The binder covers a surface of loops, short stretches of helix and strand residues on a rhodanese-related sulfurtransferase from Carnobacteriaceae. The patch is rich in lysine and arginine, with acidic and nonpolar side chains among them. The binder is an antibody Fv. All structures and binding outcomes here come from computation, and none has been measured.

Target sequence: MLNGIKNFISNMNTFTLVLWAILIGWGIWELIQYFRRKNSAVALESEEFKKDLRKKQLVDVREKDDFDAGHILGARNIPFFEIKQRHVELRKDQPIYLYEAGTYAAYRAAIELRKHGFEDLFVLKDGYDNWEGRIKRNKKKIED

Starting design: VH: QVQLQESGPGLVKPSQTLSLTCSFSGFSLSTKYEVVGWIRQPSGKGLEWLAYIRSNGDTEYNPSLKSRLTISKDTSKNQVSLKITSVTAADTAVYFCARVLPGGFDYWGQGTLVTVSS VL: DIQMTQSTSSLSASVGDRVTITCRASQRIDGLLAWYQQKPGKAVKLLIYYAESLESGVPSRFSGSGSGTDYTLTISSLQQEDFATYFCQQVYDLPWTFGQGTKLEIK

This is the structural model for those sequences.
């Protein structure tokens, strides 16, 4: 095993070594971003997320069409890419409960909101795709 | 058990400052995320939100009245106060205080009538 | 500012009737709406939050529905104590605004 690794490295040209360095650097970058996302908000189980919804500022960071097709009762739709402009709609001294289909965009939204002075940020751990609580659907307009 | 009670002068002359106090129990503004607001209702008319104050001291005002409104709190007394300057007959209303949640106002006071008359 | 319109200012009904009160917002509010009951000499009571959720202690004969801009409060079998004025309110954006109210009177 170790001798095989030595032979592999010694047979690599400069171009191949640069490609490996790029891959390793990218992997380290992804690991750093993973921990940055995980530190940006507290992940909550569905049961805790459901408690007393009338006291929660719920934000659905999915696109409008996904929101209209089904969303958590009481959620406001602010798509992730609109957070920079629309964070002013949210109250900073209140907890913000973020969700999307999974978790990735919700954590990204949390990072962005922290830049704007939001501190108490929560994410639905298993995403909307696994949500079993109450939901609401918006009626679609019929287009001719 | 959350309760709120308004108190005010009853009668105020035009151009004077109207001062209102909300005393509440069952919650405290020392608790994070608590919010108290003021709403008014002129006789036979709809409700108008005026202002609210958060436990951290941040305030929000109805833009139509912002230049005349001041909301403040006294956390140790569990009280919130509202002042309206330069009152006119249009400010005659029943004034309510209420606890504010993201979903609406869950507990209201009984209201106090304030009449602006010479 | 978001304008909330309750097109009916007064409604007459008898005990046992099914009553529907409507509320329209001037823009989409995505179900961020509350319903209130007001009786003379009493504190205003929250009935429905987020358009559909029944506040604790509110009788099950009350229900809310609607989406986008159009919302309704329904009382399935009117009781004597339900004669009151009903207001809608949007909780979507500041300033928070109310409908002008619908007074439910004895026929």
């Amino acid at each position: 095993m170790l001798n095989g690794i030595k032979n592999f490295i010694s047979n690599m040209n400069t171009f191949t070594l640069v490609l490996w360095a790029i891959l390793i650097g990218w992997g380290i970058w992804e690991l750093i971003q993973y921990f940055r996302r995980k530190n940006s908000a507290v992940a909550l189980e569905s049961e805790e997320f459901k408690k007393d919804l009338r006291k929660k500022q719920l934000v659905d960071v999915r696109e409008k069409d996904d929101f209209d097709a089904g969303h958590i009762l009481g959620a406001r739709n602010i798509p992730f890419f609109e957070i920079k402009q629309r964070h002013v709609e949210l109250r900073k001294d209140q907890p913000i409960y973020l969700y999307e289909a999974g978790t990735y965009a919700a954590y990204r939204a949390a990072i962005e909101l922290r830049k704007h002075g939001f501190e108490d940020l929560f994410v639905l751990k298993d995403g909307y795709d696994n949500w079993e609580g109450r939901i609401k659907r918006n009626k679609k307009k019929i287009e001719d | 058990q959350v309760q709120l009670q308004e108190s005010g002068p009853g009668l105020v002359k035009p151009s004077q400052t109207l001062s209102l106090t909300c005393s509440f129990s069952g919650f405290s503004l020392s608790t994070k995320y608590e919010v108290v607001g003021w709403i008014r209702q002129p006789s036979g008319k709809g409700l108008e939100w005026l202002a609210y104050i958060r436990s951290n001291g941040d305030t929000e005002y109805n833009p139509s009245l912002k230049s005349r409104l001041t909301i403040s709190k006294d956390t140790s007394k569990n009280q919130v106060s509202l002042k309206i300057t330069s009152v006119t007959a249009a400010d005659t209303a029943v004034y309510f205080c209420a606890r504010v949640l993201p979903g609406g106002f869950d507990y209201w006071g009984q209201g106090t009538l304030v009449t602006v008359s010479s | 500012d978001i304008q909330m319109t309750q097109s009916t200012s007064s409604l007459s009904a008898s005990v046992g009737d099914r009553v529907t009160i409507t509320c329209r917002a001037s823009q989409r509010i995505d179900g961020l709406l509350a319903w209130y009951q007001q009786k003379p000499g009493k504190a205003v009571k929250l009935l429905i939050y987020y358009a559909e959720s029944l506040e604790s202690g509110v009788p099950s004969r009350f229900s809310g529905s609607g989406s986008g801009t159009d919302y309704t409060l329904t009382i399935s079998s009117l009781q004597q104590e339900d004669f009151a004025t009903y207001f809608c309110q949007q909780v979507y954006d500041l300033p928070w605004t109310f409908g002008q109210g619908t007074k439910l009177e004895i026929k």

Binder residues carry the prefix VH or VL, and residues without one belong to the target. Numbering is sequential along each chain rather than by an antibody scheme. Each candidate is made from the working design, the best one so far.

## Candidate 1: VH Y33G

The VH Y33G variant, set against the starting design, is a weaker predicted binder. In CDR-H1, the tyrosine lies against D93, Q94, P95 and D120 and hydrogen-bonds to D120. Glycine has no side chain to do either job, and the variant cannot be placed reliably on the target. The tyrosine stays.

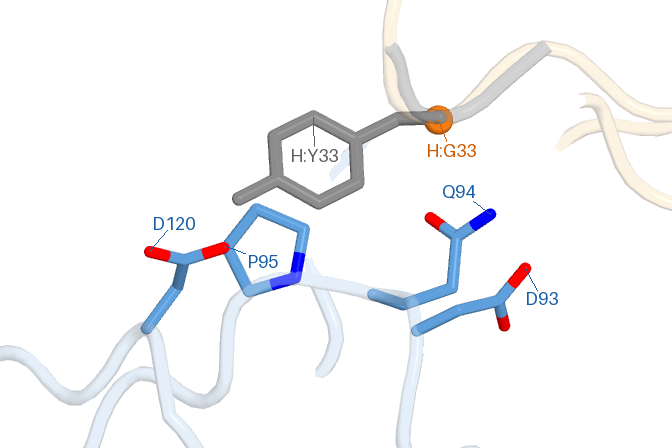
VH Y33G is overlaid on the earlier design's pose, with the old side chain gray, the new residue orange, and target D93, Q94, P95 and D120 blue. In every panel, a dashed line is a polar contact in that particular model; the description keeps to bonds found in a majority of the models.

## Candidate 2: VL E55Y

Relative to the working design, VL E55Y greatly weakens the predicted association. The CDR-L2 glutamate rests against target R54 and forms a salt bridge with it. With a bulky, neutral tyrosine, no dependable binding geometry emerges. The charge pair probably matters, and the glutamate is kept.

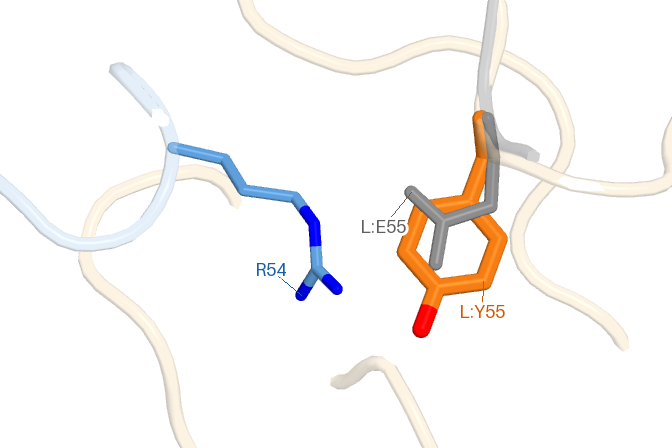
VL E55Y is overlaid on the earlier design's pose beside target R54.

## Candidate 3: VH Y33F

The VH Y33F variant looks, as modelled, like neither a better nor a worse binder than the working design. Phenylalanine still meets D93, Q94, P95 and D120 but lacks the hydroxyl that bonds to D120. Read alongside the glycine result, this suggests that the ring does most of the work. The working design is unchanged.

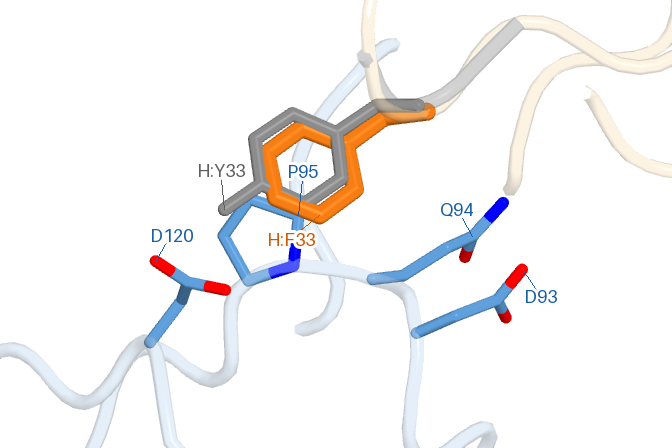
VH Y33F is shown with target D93, Q94, P95 and D120.

## Candidate 4: VH D58I/VL L32Q

For predicted binding, VH D58I/VL L32Q is highly beneficial. In CDR-H2, the aspartate has no stable target contact, whereas isoleucine reaches D93 and removes a negative charge near that acid. In CDR-L1, leucine sits against G74 and R76. Glutamine keeps the R76 contact and uses its amide to hydrogen-bond to the G74 backbone.

Nearby, VL D30 gains contact with R76 and a hydrogen bond to the N77 backbone. VL E52 settles against K136 but loses its salt bridge to R134, and VL Y50 lets go of L53. Neither edit is tested alone, so the credit cannot be divided. Both enter the working design.

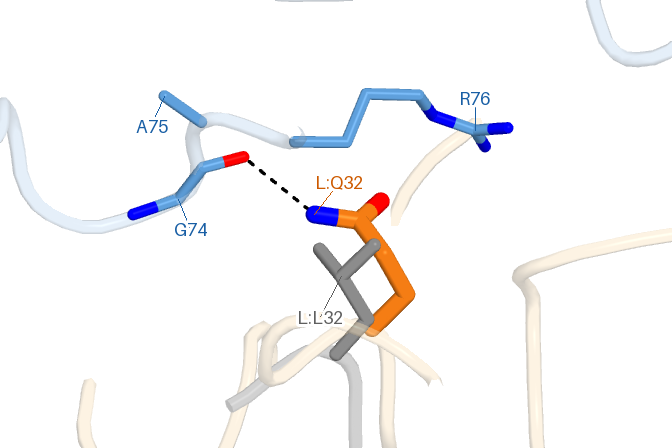
VL L32Q is shown with target G74, A75 and R76.

## Candidate 5: VL D30E

Set against the working design, the VL D30E variant is expected to be a weaker binder. The longer CDR-L1 acid keeps the R76 contact and the bond to the N77 backbone, but leans on N77 in place of F67. VL Q32 also parts from R76, and VL S67 from N138. Since the charge is unchanged, the extra length seems to disturb the fit. Aspartate is retained.

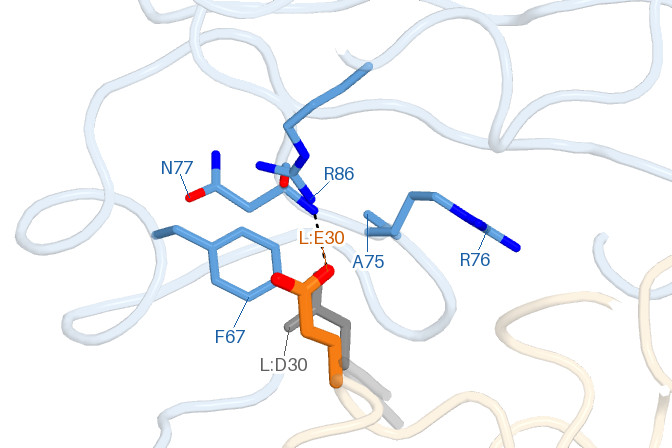
VL D30E appears among target F67, A75, R76, N77 and R86.

## Candidate 6: VL E52I

Relative to the working design, VL E52I sharply weakens the computed association. This CDR-L2 glutamate touches L73 and K136 and pairs with the lysine's charge. Isoleucine preserves only the L73 contact, which apparently cannot make up for the salt bridge. The edit is dropped.

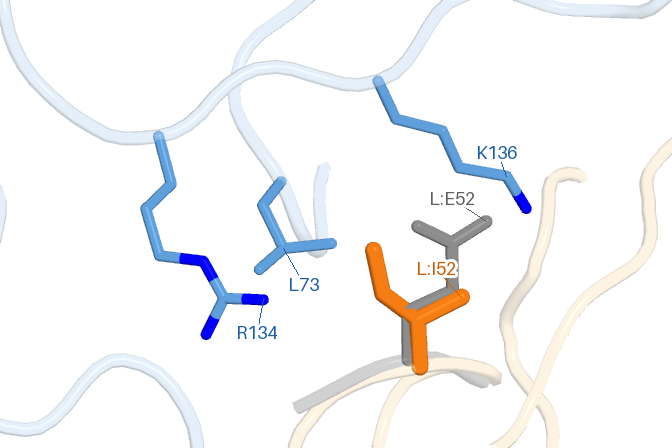
VL E52I is shown with target L73, R134 and K136.

## Candidate 7: VH R54Q

In the prediction, the VH R54Q variant looks like a worse binder than the working design. The CDR-H2 arginine lies against R91 and D93. Glutamine touches only D93, while VH Y52 picks up R91. Removing a positive charge near R91 might seem helpful, and the contacts do not clearly explain the decline. The edit is not kept.

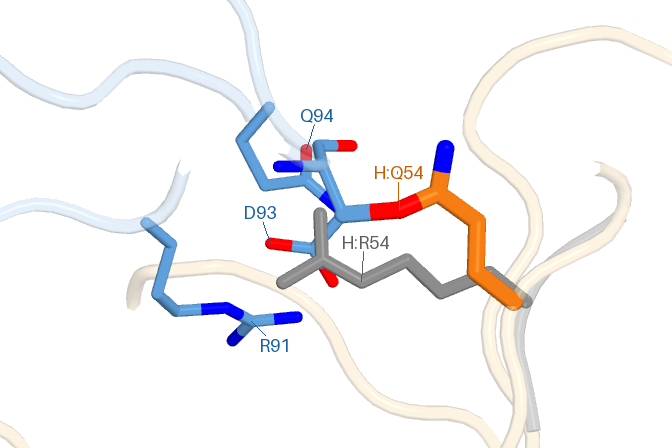
VH R54Q appears beside target R91, D93 and Q94.

## Candidate 8: VL R28Q/VL Q32D

For modelled binding, VL R28Q/VL Q32D is strongly detrimental. Before these CDR-L1 edits, VL R28 sits near the like-charged K64, and VL Q32 bonds to the G74 backbone and touches R76. Afterwards, the binder's placement is uncertain. Aspartate is shorter than glutamine and lacks its hydrogen-bond donor, which may matter, but either edit could be responsible. Neither is carried forward.

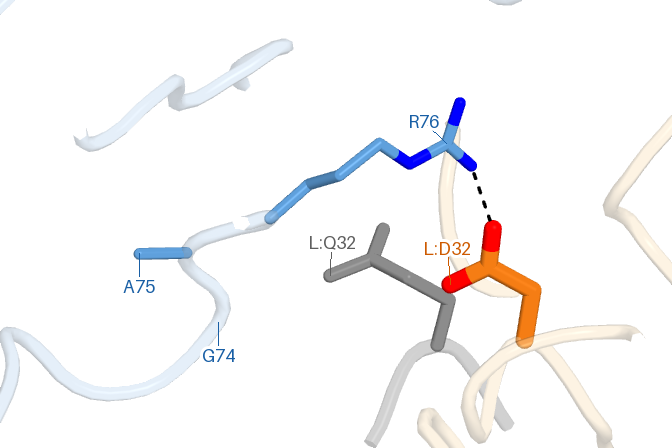
VL Q32D is shown with target G74, A75 and R76.

## Candidate 9: VH Y33R

The VH Y33R variant, set against the working design, is predicted to bind more weakly. Arginine replaces the hydrogen bond to D120 with a salt bridge and still touches P95, but leaves Q94, which VH P102 now contacts. VL Y50 also loses touch with target R54. Together, the glycine, phenylalanine and arginine variants suggest that an aromatic ring suits this site better than a complementary charge. Tyrosine remains.

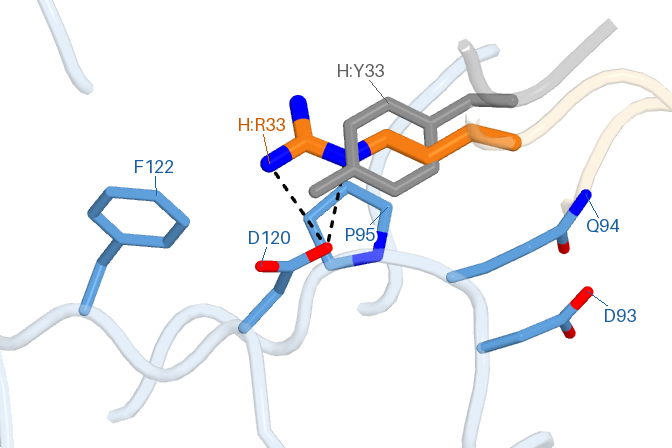
VH Y33R appears among target D93, Q94, P95, D120 and F122.

## Candidate 10: VL Y49D

Relative to the working design, VL Y49D weakens the modelled association. The framework tyrosine flanks target R54, and aspartate keeps that contact while adding a salt bridge. However, target R54 loses its salt bridge to VH D106 and its backbone hydrogen bond to VH G103. Even though it also moves clear of the like-charged VH R99, the new pairing appears to cost more than it supplies. The edit is discarded.

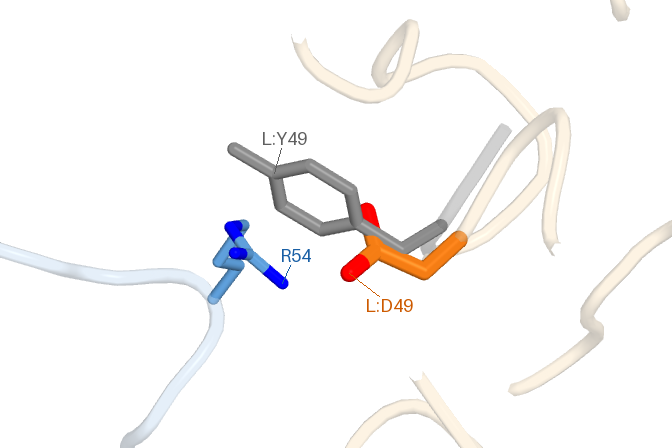
VL Y49D is shown beside target R54.

## Candidate 11: VH G103A

As computed, the VH G103A variant looks like a better binder than the working design. Alanine preserves this CDR-H3 position's backbone hydrogen bond with target R54 and now also nestles against that residue. The Q94 contact passes from VH Y33 to VH P102. The added methyl plausibly fills a small gap without displacing the arginine's partners. The edit joins the working design.

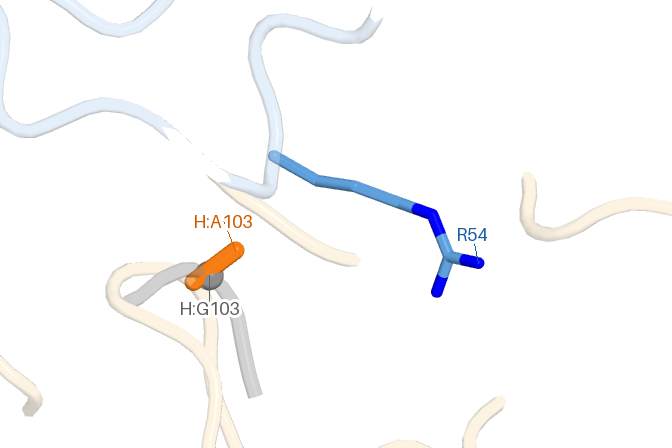
VH G103A appears next to target R54.

## Candidate 12: VH P102W/VL R28H

For predicted binding, VH P102W/VL R28H is severely detrimental. In CDR-H3, tryptophan retains proline's contacts with K55, K56, Q57 and Q94, reaches R91 and adds a backbone hydrogen bond to target R54. In CDR-L1, histidine gives up the arginine's contact with K64 and its salt bridge to D68.

Gains elsewhere include a salt bridge from VH E34 to K55, but VH Y33 no longer rests on D120, VL Q32 leaves R76, and VL Y92 loses its bond to R86. Added bulk, lost proline rigidity or the missing D68 pairing could each contribute. Both edits are set aside.

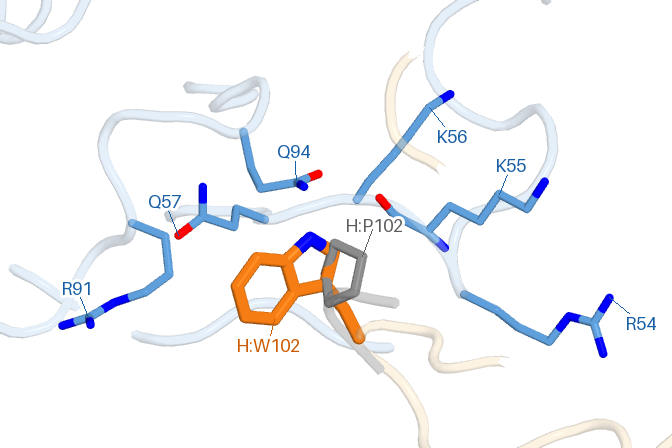
VH P102W is shown with target R54, K55, K56, Q57, R91 and Q94.

## Candidate 13: VL Y92F

The VL Y92F variant, set against the working design, is an equivalent predicted binder. This CDR-L3 residue keeps its backbone hydrogen bond to R76 and its contact with E89. It loses its hydrogen bonds to R86 and E89 and its close fit against R76, while VH P102 leaves Q94. The hydroxyl seems to add little, perhaps because water serves its partners equally well. The working design keeps tyrosine.

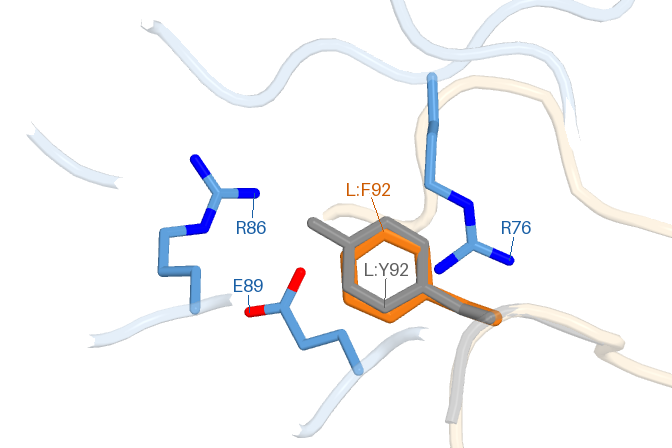
VL Y92F appears with target R76, R86 and E89.

## Candidate 14: VH R54A

Relative to the working design, VH R54A strengthens the predicted association. Alanine gives up the arginine's hydrogen bond to the D93 backbone but stays against that residue. VH Y33 now meets Q94, VH N56 meets D93 and VH I58 meets K92, although VL Y92 no longer rests on E89.

Glutamine also removes the charge yet fares worse, so small size is the likelier advantage, letting neighbouring residues approach the target loop. The edit is adopted.

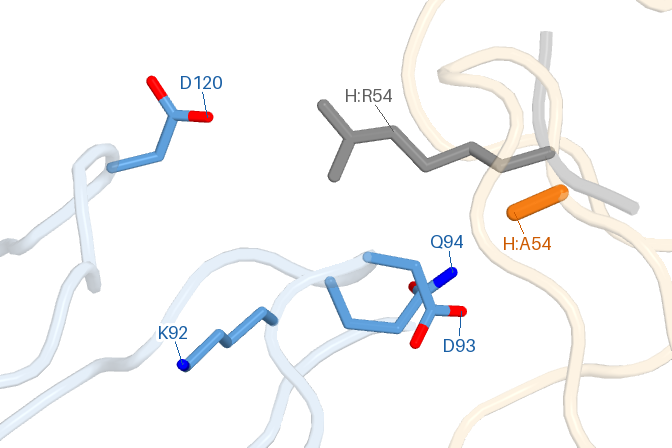
VH R54A is shown with target K92, D93, Q94 and D120.

## Candidate 15: VH V35G

The VH V35G variant looks, in the model, like neither a better nor a worse binder than the working design. The CDR-H1 valine only grazes R91, D93 and Q94, and glycine makes no lasting contact, so there is probably little to lose. Valine stays.

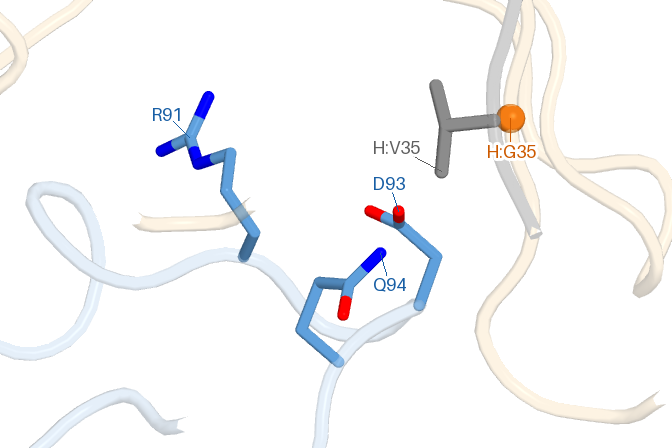
VH V35G appears near target R91, D93 and Q94.

## The resulting design

The best design overall is candidate 14, which carries VH R54A/VH D58I/VH G103A/VL L32Q. It is predicted to bind far better than the starting design, and its interface is modelled with confidence.

Final design: VH: QVQLQESGPGLVKPSQTLSLTCSFSGFSLSTKYEVVGWIRQPSGKGLEWLAYIASNGITEYNPSLKSRLTISKDTSKNQVSLKITSVTAADTAVYFCARVLPAGFDYWGQGTLVTVSS VL: DIQMTQSTSSLSASVGDRVTITCRASQRIDGQLAWYQQKPGKAVKLLIYYAESLESGVPSRFSGSGSGTDYTLTISSLQQEDFATYFCQQVYDLPWTFGQGTKLEIK

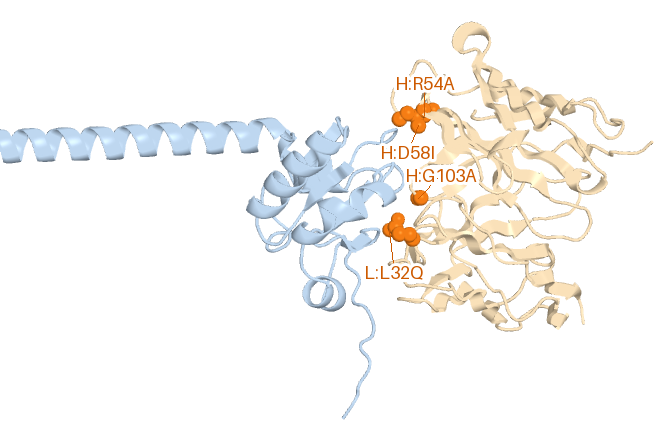
The whole final complex shows the target in pale blue and the binder in pale orange, with side chains that differ from the start as orange spheres.

## What the predictions favor

Around target R54, the predictions favor an acid at VL 55, tyrosine at VL 49 and alanine at VH 103, with the salt bridge from VH D106 left intact. An acid at VL 52, facing K136, is also strongly preferred over isoleucine.

Along the loop from R91 to P95, they favor an aromatic ring at VH 33 and a small side chain at VH 54. Isoleucine at VH 58 and glutamine at VL 32, which bonds to the G74 backbone, are supported only as a pair. Near F67 and N77, VL 30 does better with the shorter acid. The hydroxyls of VH Y33 and VL Y92 and the side chain of VH V35 appear dispensable.

The predictions argue against removing the CDR-L2 acids, adding an acid that competes for target R54, or putting glutamine at VH 54. They also disfavor the combinations VL R28Q/VL Q32D and VH P102W/VL R28H. Even on this highly charged surface, a new salt bridge tends to be a poor trade when it displaces existing contacts.